# Designing a minibinder against an MmcB family protein

A leucine in a surface loop, near strands bearing both hydrophobic and charged side chains, marks this site on the MmcB family DNA repair protein from Algihabitans. Every structure and binding effect here is computed rather than measured.

Target: MRSSRQRHGLGAANETAPSLASNVTDHCDQPLTANRLTQEVTRGVARLFDAMGFASLPEVPLANGRRLDLLALGEGGALWAVEIKTSIADFRGDRKWPDYLEFCERLYFAVPLDFPQDILPMEQGLIVADAYDARILRNPGDRKLPAARRKALTLRFARLAAKRLLYGQPGYGQAG

Starting binder: SLEELIKRIARRFVESGASAQEFFNYMKRIVDSMGLDSRESFRVLVRALEIFYEYREEKEEEARR

In silico complex, binder last:
């Protein structure tokens, strides 16, 4: 279930702003917002992982109450996490990303091409992306993921994917 | 070739201790001057960053010896 609080009164009404988000993606000359840039980077990363044989889902709730920007599930059960940062303030205000390390074998930061990459932790991976393409510039070391955690996360991934298919949430970039 | 030019510039920046941002800014000015479309520019700049990070890793490994 995506949210038990049902859009918190802001997103409940169809008349509030569907023209802003969905129509803006059809008009290339409008300025990018931080939310749109995040969706574009997510789309590029998802395309990269798809080409590598990974399935991926955005906005994945975890058992510790945090929400990952993207979780990728590979052959053999590999679980890779991605956190998207689009500005210096976005990264420097985030004290929660270390909480994701126990839920993945690899963590990558994914950023737009002109992001100041040197501020990112060197021990984690680095992906550069736009809406159409992405490239891994640095791989992190692999961490052990306990078998029970891997099983729980794989089941969570599968159940979340099925729910989103049922409720018509088709994926990346659509909400932008 | 363009790849050979990128490698020479990247090696120079790595040897001087430059940041990835300093290297990127330098390469972006060169690439912007070439009149490439946005897809080609992305590919060239990403390739340049790949080479820079590869050389920096090599330098760090050598320093550990």
């Amino acid at each position: 279930m995506r949210s038990s609080r049902q859009r918190h009164g802001l997103g409940a009404a169809n008349e509030t702003a569907p023209s802003l988000a969905s129509n803006v993606t059809d008009h290339c000359d409008q300025p990018l917002t931080a939310n749109r840039l995040t969706q574009e980077v997510t789309r590029g990363v998802a395309r990269l992982f798809d080409a590598m044989g990974f399935a991926s889902l955005p906005e994945v709730p975890l058992a510790n109450g945090r929400r990952l920007d993207l979780l990728a599930l590979g052959e053999g059960g590999a679980l890779w996490a991605v956190e998207i940062k689009t500005s210096i303030a976005d990264f420097r205000g985030d004290r929660k990303w270390p909480d994701y390390l126990e839920f993945c074998e690899r963590l990558y930061f994914a950023v737009p091409l002109d992001f100041p990459q040197d501020i990112l932790p060197m021990e984690q991976g680095l992906i550069v992306a736009d809406a159409y393409d992405a490239r891994i510039l640095r791989n992190p070391g692999d961490r052990k993921l306990p078998a029970a955690r891997r099983k729980a996360l794989t089941l969570r991934f599968a159940r979340l994917a099925a729910k989103r298919l049922l409720y018509g949430q088709p994926g990346y970039g659509q909400a932008g | 070739s363009l790849e050979e030019l990128i490698k020479r510039i990247a090696r120079r920046f790595v040897e001087s201790g430059a940041s990835a941002q300093e290297f990127f800014n330098y390469m972006k000015r060169i690439v912007d001057s070439m009149g490439l479309d946005s897809r080609e520019s992305f590919r060239v700049l990403v390739r340049a960053l790949e080479i820079f990070y590869e050389y920096r890793e090599e330098k760090e490994e050598e320093a550990r010896r």

The binder has 65 residues, so all residues numbered above 100 are the target's. Initially, F24 on binder helix 2 and F42 and L45 on helix 3 surround that leucine, L113. Helix 3 also reaches strand residues R135 and L137, while both helices meet D118 on a target helix.

1. What comes of F to L at position 42 with R to K at position 43? The predicted effect is strongly negative. F42 touches L113, A129, D130 and D133, whereas R43 only grazes D133. Leucine may cover too little of this patch, but the variant cannot be placed reliably.

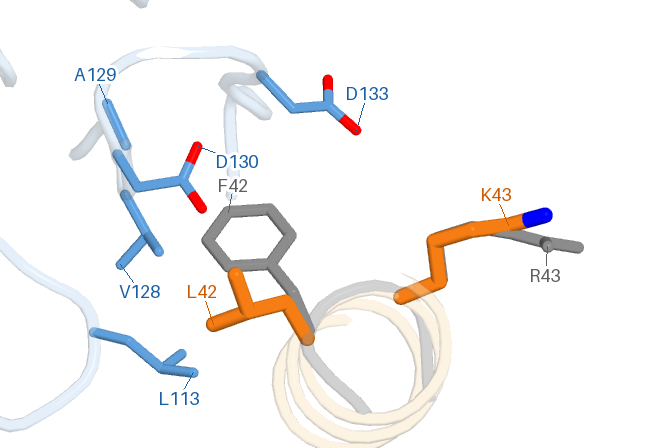
F to L at 42 and R to K at 43 on the earlier pose, with old side chains gray, new ones orange and target residues, including L113 and D133, blue. The close-ups each come from a single predicted structure, whose polar contacts are dashed; some don't hold up in repeat predictions, and the text doesn't count them.

2. How about S to T at position 19 with R to K at position 39? The pair is predicted to diminish binding. Loop position 19 skims D118 either way. The shorter lysine keeps neither arginine's salt bridge to D130 nor its contact with Y132, suggesting that charge alone is insufficient.

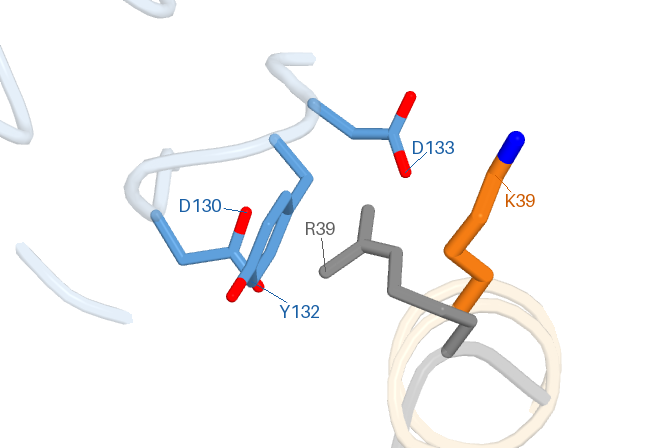
R to K at 39, near D130, Y132 and D133.

3. What follows from F to L at position 24 and F to M at position 42? The predicted effect is sharply negative. L24 keeps L113 but loses D114, and M42 reaches only D130. A new salt bridge from K28 to D114 apparently cannot replace two broad rings.

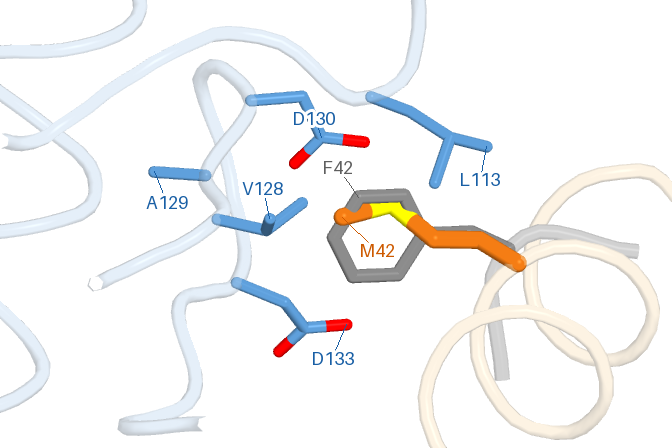
F to M at 42, beside L113 and D130.

4. What about A to K at position 20 with F to K at position 42? They are predicted to diminish binding greatly, and no dependable pose emerges. A20 bonds to D118 through its backbone, while F42 lies against L113 and A129, nonpolar neighbours that probably suit a charged lysine poorly.

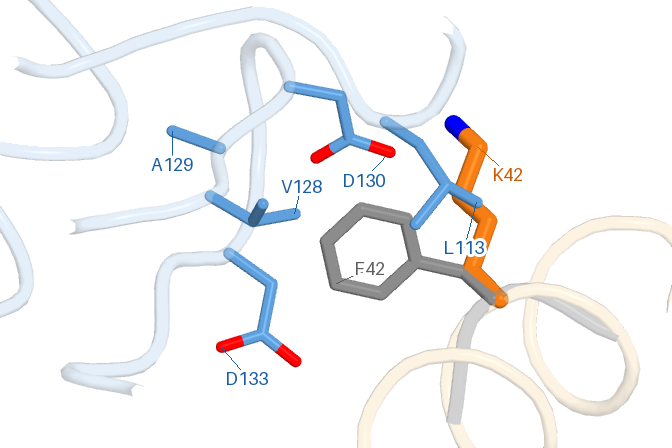
F to K at 42, overlaid on the earlier pose near L113 and A129.

5. How do Q to F at position 21 and R to Y at position 39 fare? Their predicted effect is strongly negative. F21 spreads over D114, F115 and P116 but lacks glutamine's backbone hydrogen bond to D118. Y39 gives up the D130 salt bridge and merely brushes D133. These polar losses may outweigh the added packing.

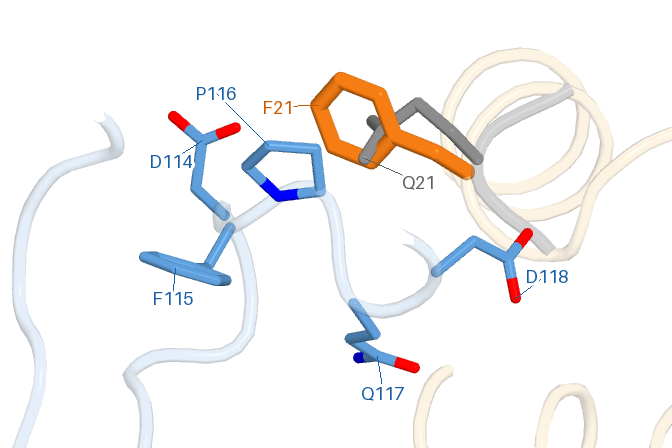
Q to F at 21, with D114, F115, P116 and D118.

6. What do A to T at position 20 and F to Y at position 24 do? They are predicted to boost binding, and this design becomes the current lead. T20 keeps the backbone bond to D118, adds another hydrogen bond to it and touches Q117. Y24 still rests on L113 and D114, and Q21 gains a bond to the D114 backbone. Extra hydrogen bonding around a retained ring may explain the joint gain.

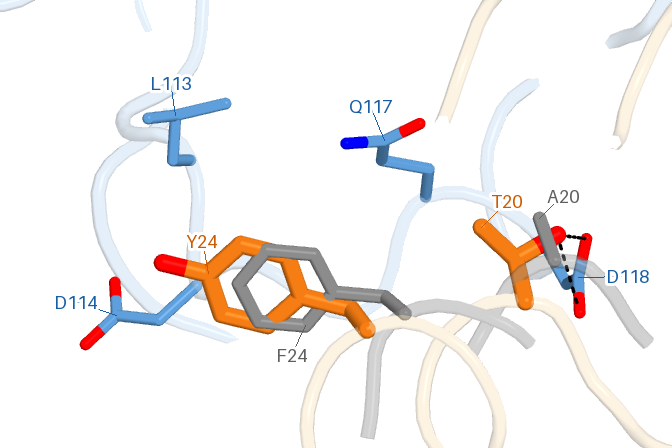
A to T at 20 and F to Y at 24, facing L113, D114, Q117 and D118.

7. And Y to E at position 24 with R to L at position 39? The predicted effect is heavily negative, with no trustworthy pose. Glutamate would replace the ring on L113 with a negative charge beside D114, while leucine cannot make the salt bridges R39 now forms with D130 and D133.

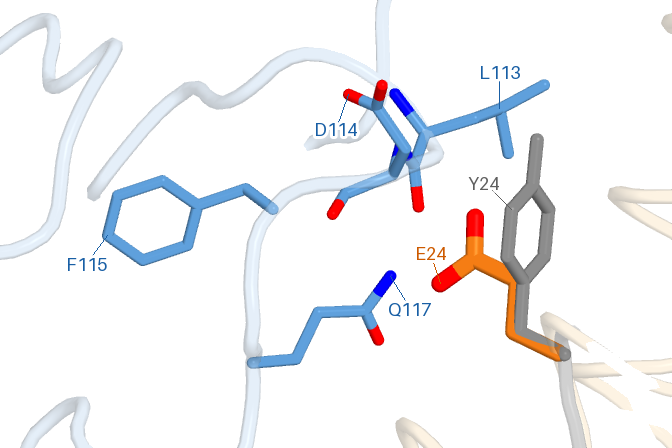
Y to E at 24, set on the earlier pose by L113 and D114.

8. What happens with F to Y at position 42 and R to E at position 56? Together they are predicted to diminish binding. Y42 hydrogen-bonds to the backbones of D130 and D133 but no longer lies against A129 or A134. The charge reversal at 56 removes a salt bridge to D118. Either loss could be responsible.

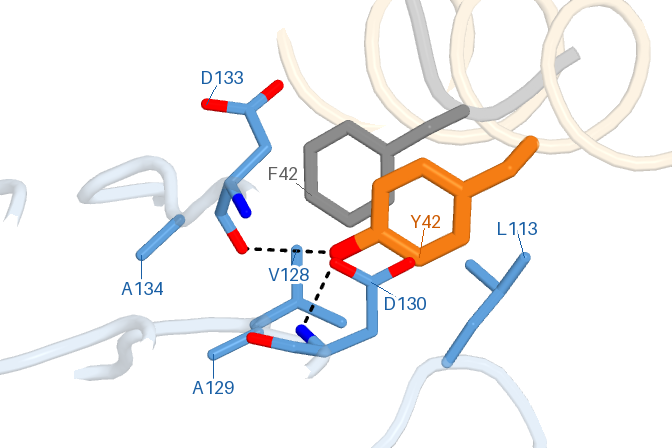
F to Y at 42, among A129, D130, D133 and A134.

9. How does Y to E at position 24 combine with F to L at position 42? The predicted effect is strongly negative. Both rings that meet L113 are gone, a plausible cause, though the new arrangement is too uncertain to interpret.

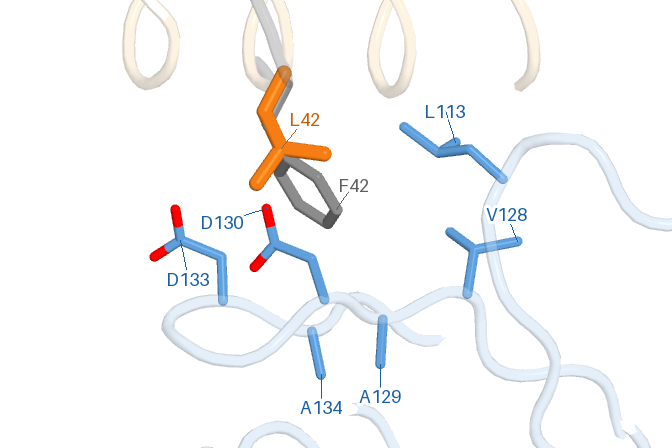
F to L at 42, superimposed on the earlier pose near L113 and A134.

10. What results from Y to L at position 53 and E to R at position 62? The predicted effect is positive, and both mutations enter the current lead. L53 keeps L137 but loses tyrosine's contact with L126 and hydrogen bond to Q117. Position 62, further along helix 3, has no lasting target contact either way. The contacts do not explain the gain.

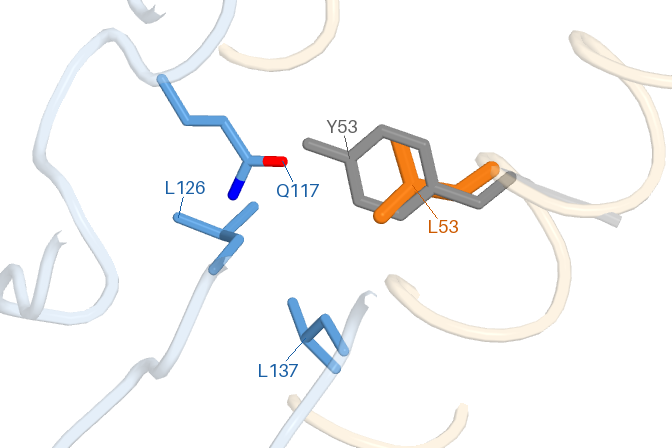
Y to L at 53, with Q117, L126 and L137.

11. What about R to A at position 39 and V to F at position 46? This round is predicted to diminish binding severely. A39 loses D130, Y132 and D133. Where valine touches only R135, F46 also reaches V128, A129, D133 and A134, but the binder sits differently. Lost salt bridges or added bulk may displace it.

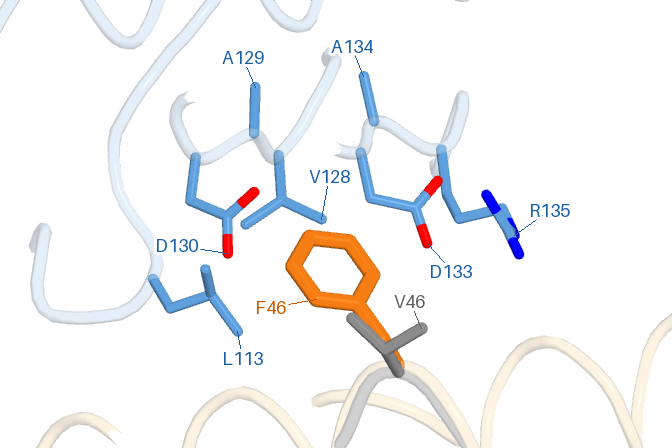
V to F at 46 near V128 and R135, with the old binder laid onto the new pose.

12. How do L to F at position 53 and R to N at position 56 perform? Their predicted effect is sharply negative. F53 touches L126 as well as L137, but neutral N56 loses the D118 salt bridge. T20 also leaves Q117, and Q21 loses its bond to D114. The larger ring seemingly cannot compensate.

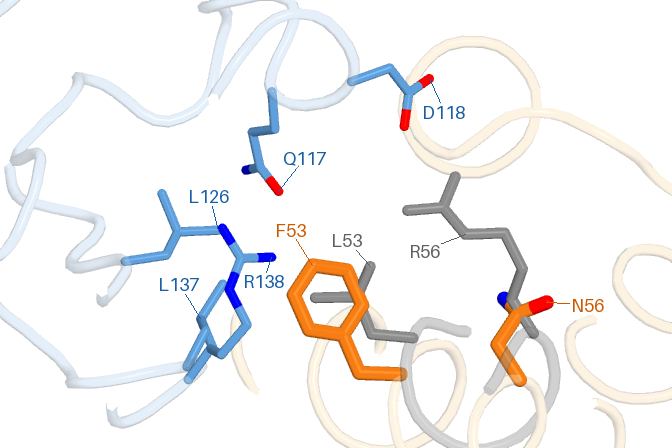
L to F at 53 and R to N at 56, near D118, L126 and L137.

13. What comes of Y to M at position 24 with F to S at position 42? The pair is predicted to diminish binding greatly and leaves the binder's placement unresolved. Methionine lacks the flat face that meets L113 and D114, and serine is probably too small and polar for the patch under F42.

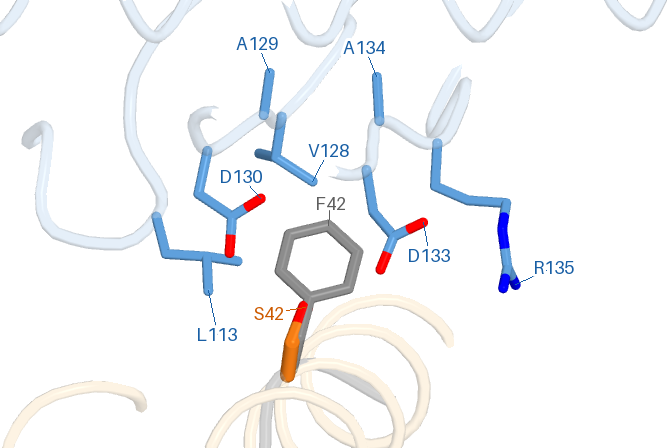
F to S at 42, shown on the earlier pose with L113, A129 and A134.

14. And Y to W at position 24 with R to F at position 39? The predicted effect is strongly negative, and no reliable complex is modelled. Tryptophan may be too bulky against L113 and D114, while phenylalanine offers no charge to D130 and D133.

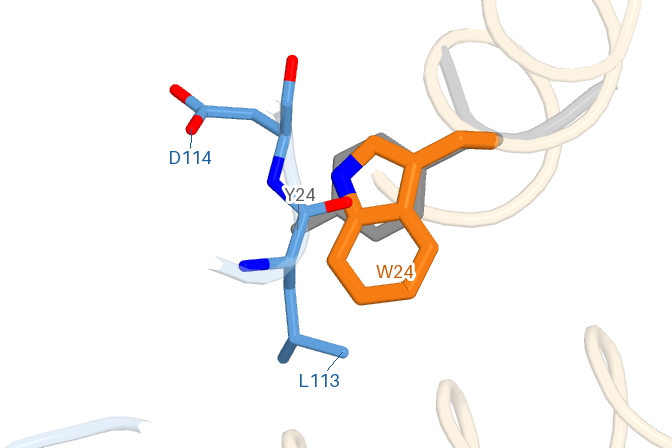
Y to W at 24, laid onto the earlier pose beside L113 and D114.

15. What do V to A at position 46 and L to F at position 49 bring? They are predicted to boost binding and join the current lead. A46 still touches R135, while F49 extends from L137 to L113 and Q117. F42 gains V128, and T20 shifts its packing from Q117 to D118. A larger ring one turn from a smaller residue may seat helix 3 better, though neither mutation is tested alone.

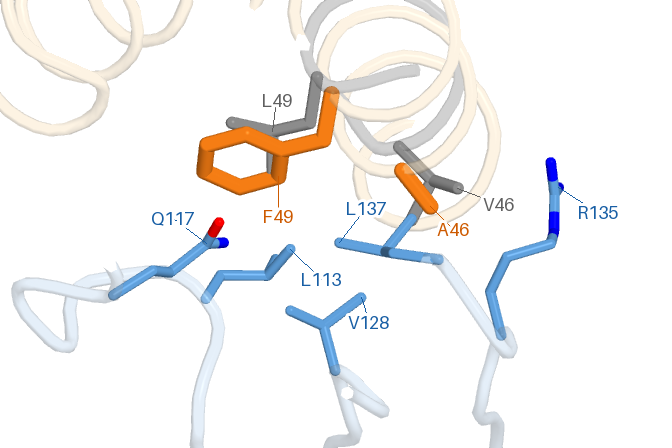
V to A at 46 and L to F at 49, facing L113, Q117, R135 and L137.

16. What follows from Q to F at position 21 and A to R at position 46? The predicted effect is heavily negative. Q21 rests on P116 and A46 on R135, where arginine could bring crowding and charge repulsion. Without a credible pose, that remains an inference.

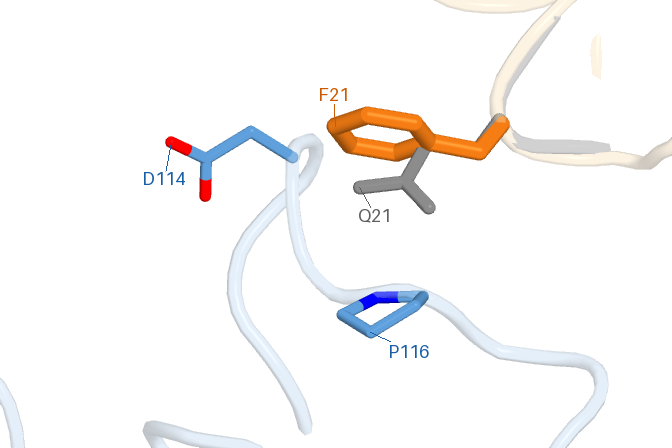
Q to F at 21, overlaid on the earlier pose by D114 and P116.

The best design carries the mutations of rounds 6, 10 and 15. It is predicted to bind far better than the start, with a confidently modelled interface.

Final binder: SLEELIKRIARRFVESGASTQEFYNYMKRIVDSMGLDSRESFRVLARAFEIFLEYREEKEERARR

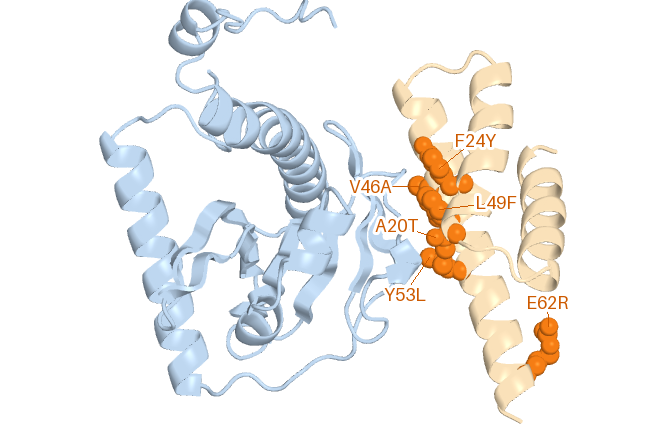
The final complex, with the target pale blue, the binder pale orange and side chains that differ from the start as orange spheres.

What does this target want from a binder? The predictions favor aromatic Y24, F42 and F49 gathered with L45 around L113, a small residue at 46, and leucine at 53 against L137. Polar partners border this core: T20 hydrogen-bonds to D118, R56 pairs with the same aspartate, and E50 pairs with R135.

Because mutations come in pairs, individual roles remain inferred. Still, the predictions argue against removing the rings at 24 or 42, putting bulk at 21 or 46, or giving up the positive charge at 56. They also favor keeping R39: although it is not among the final contacts, every round that replaces it fares worse.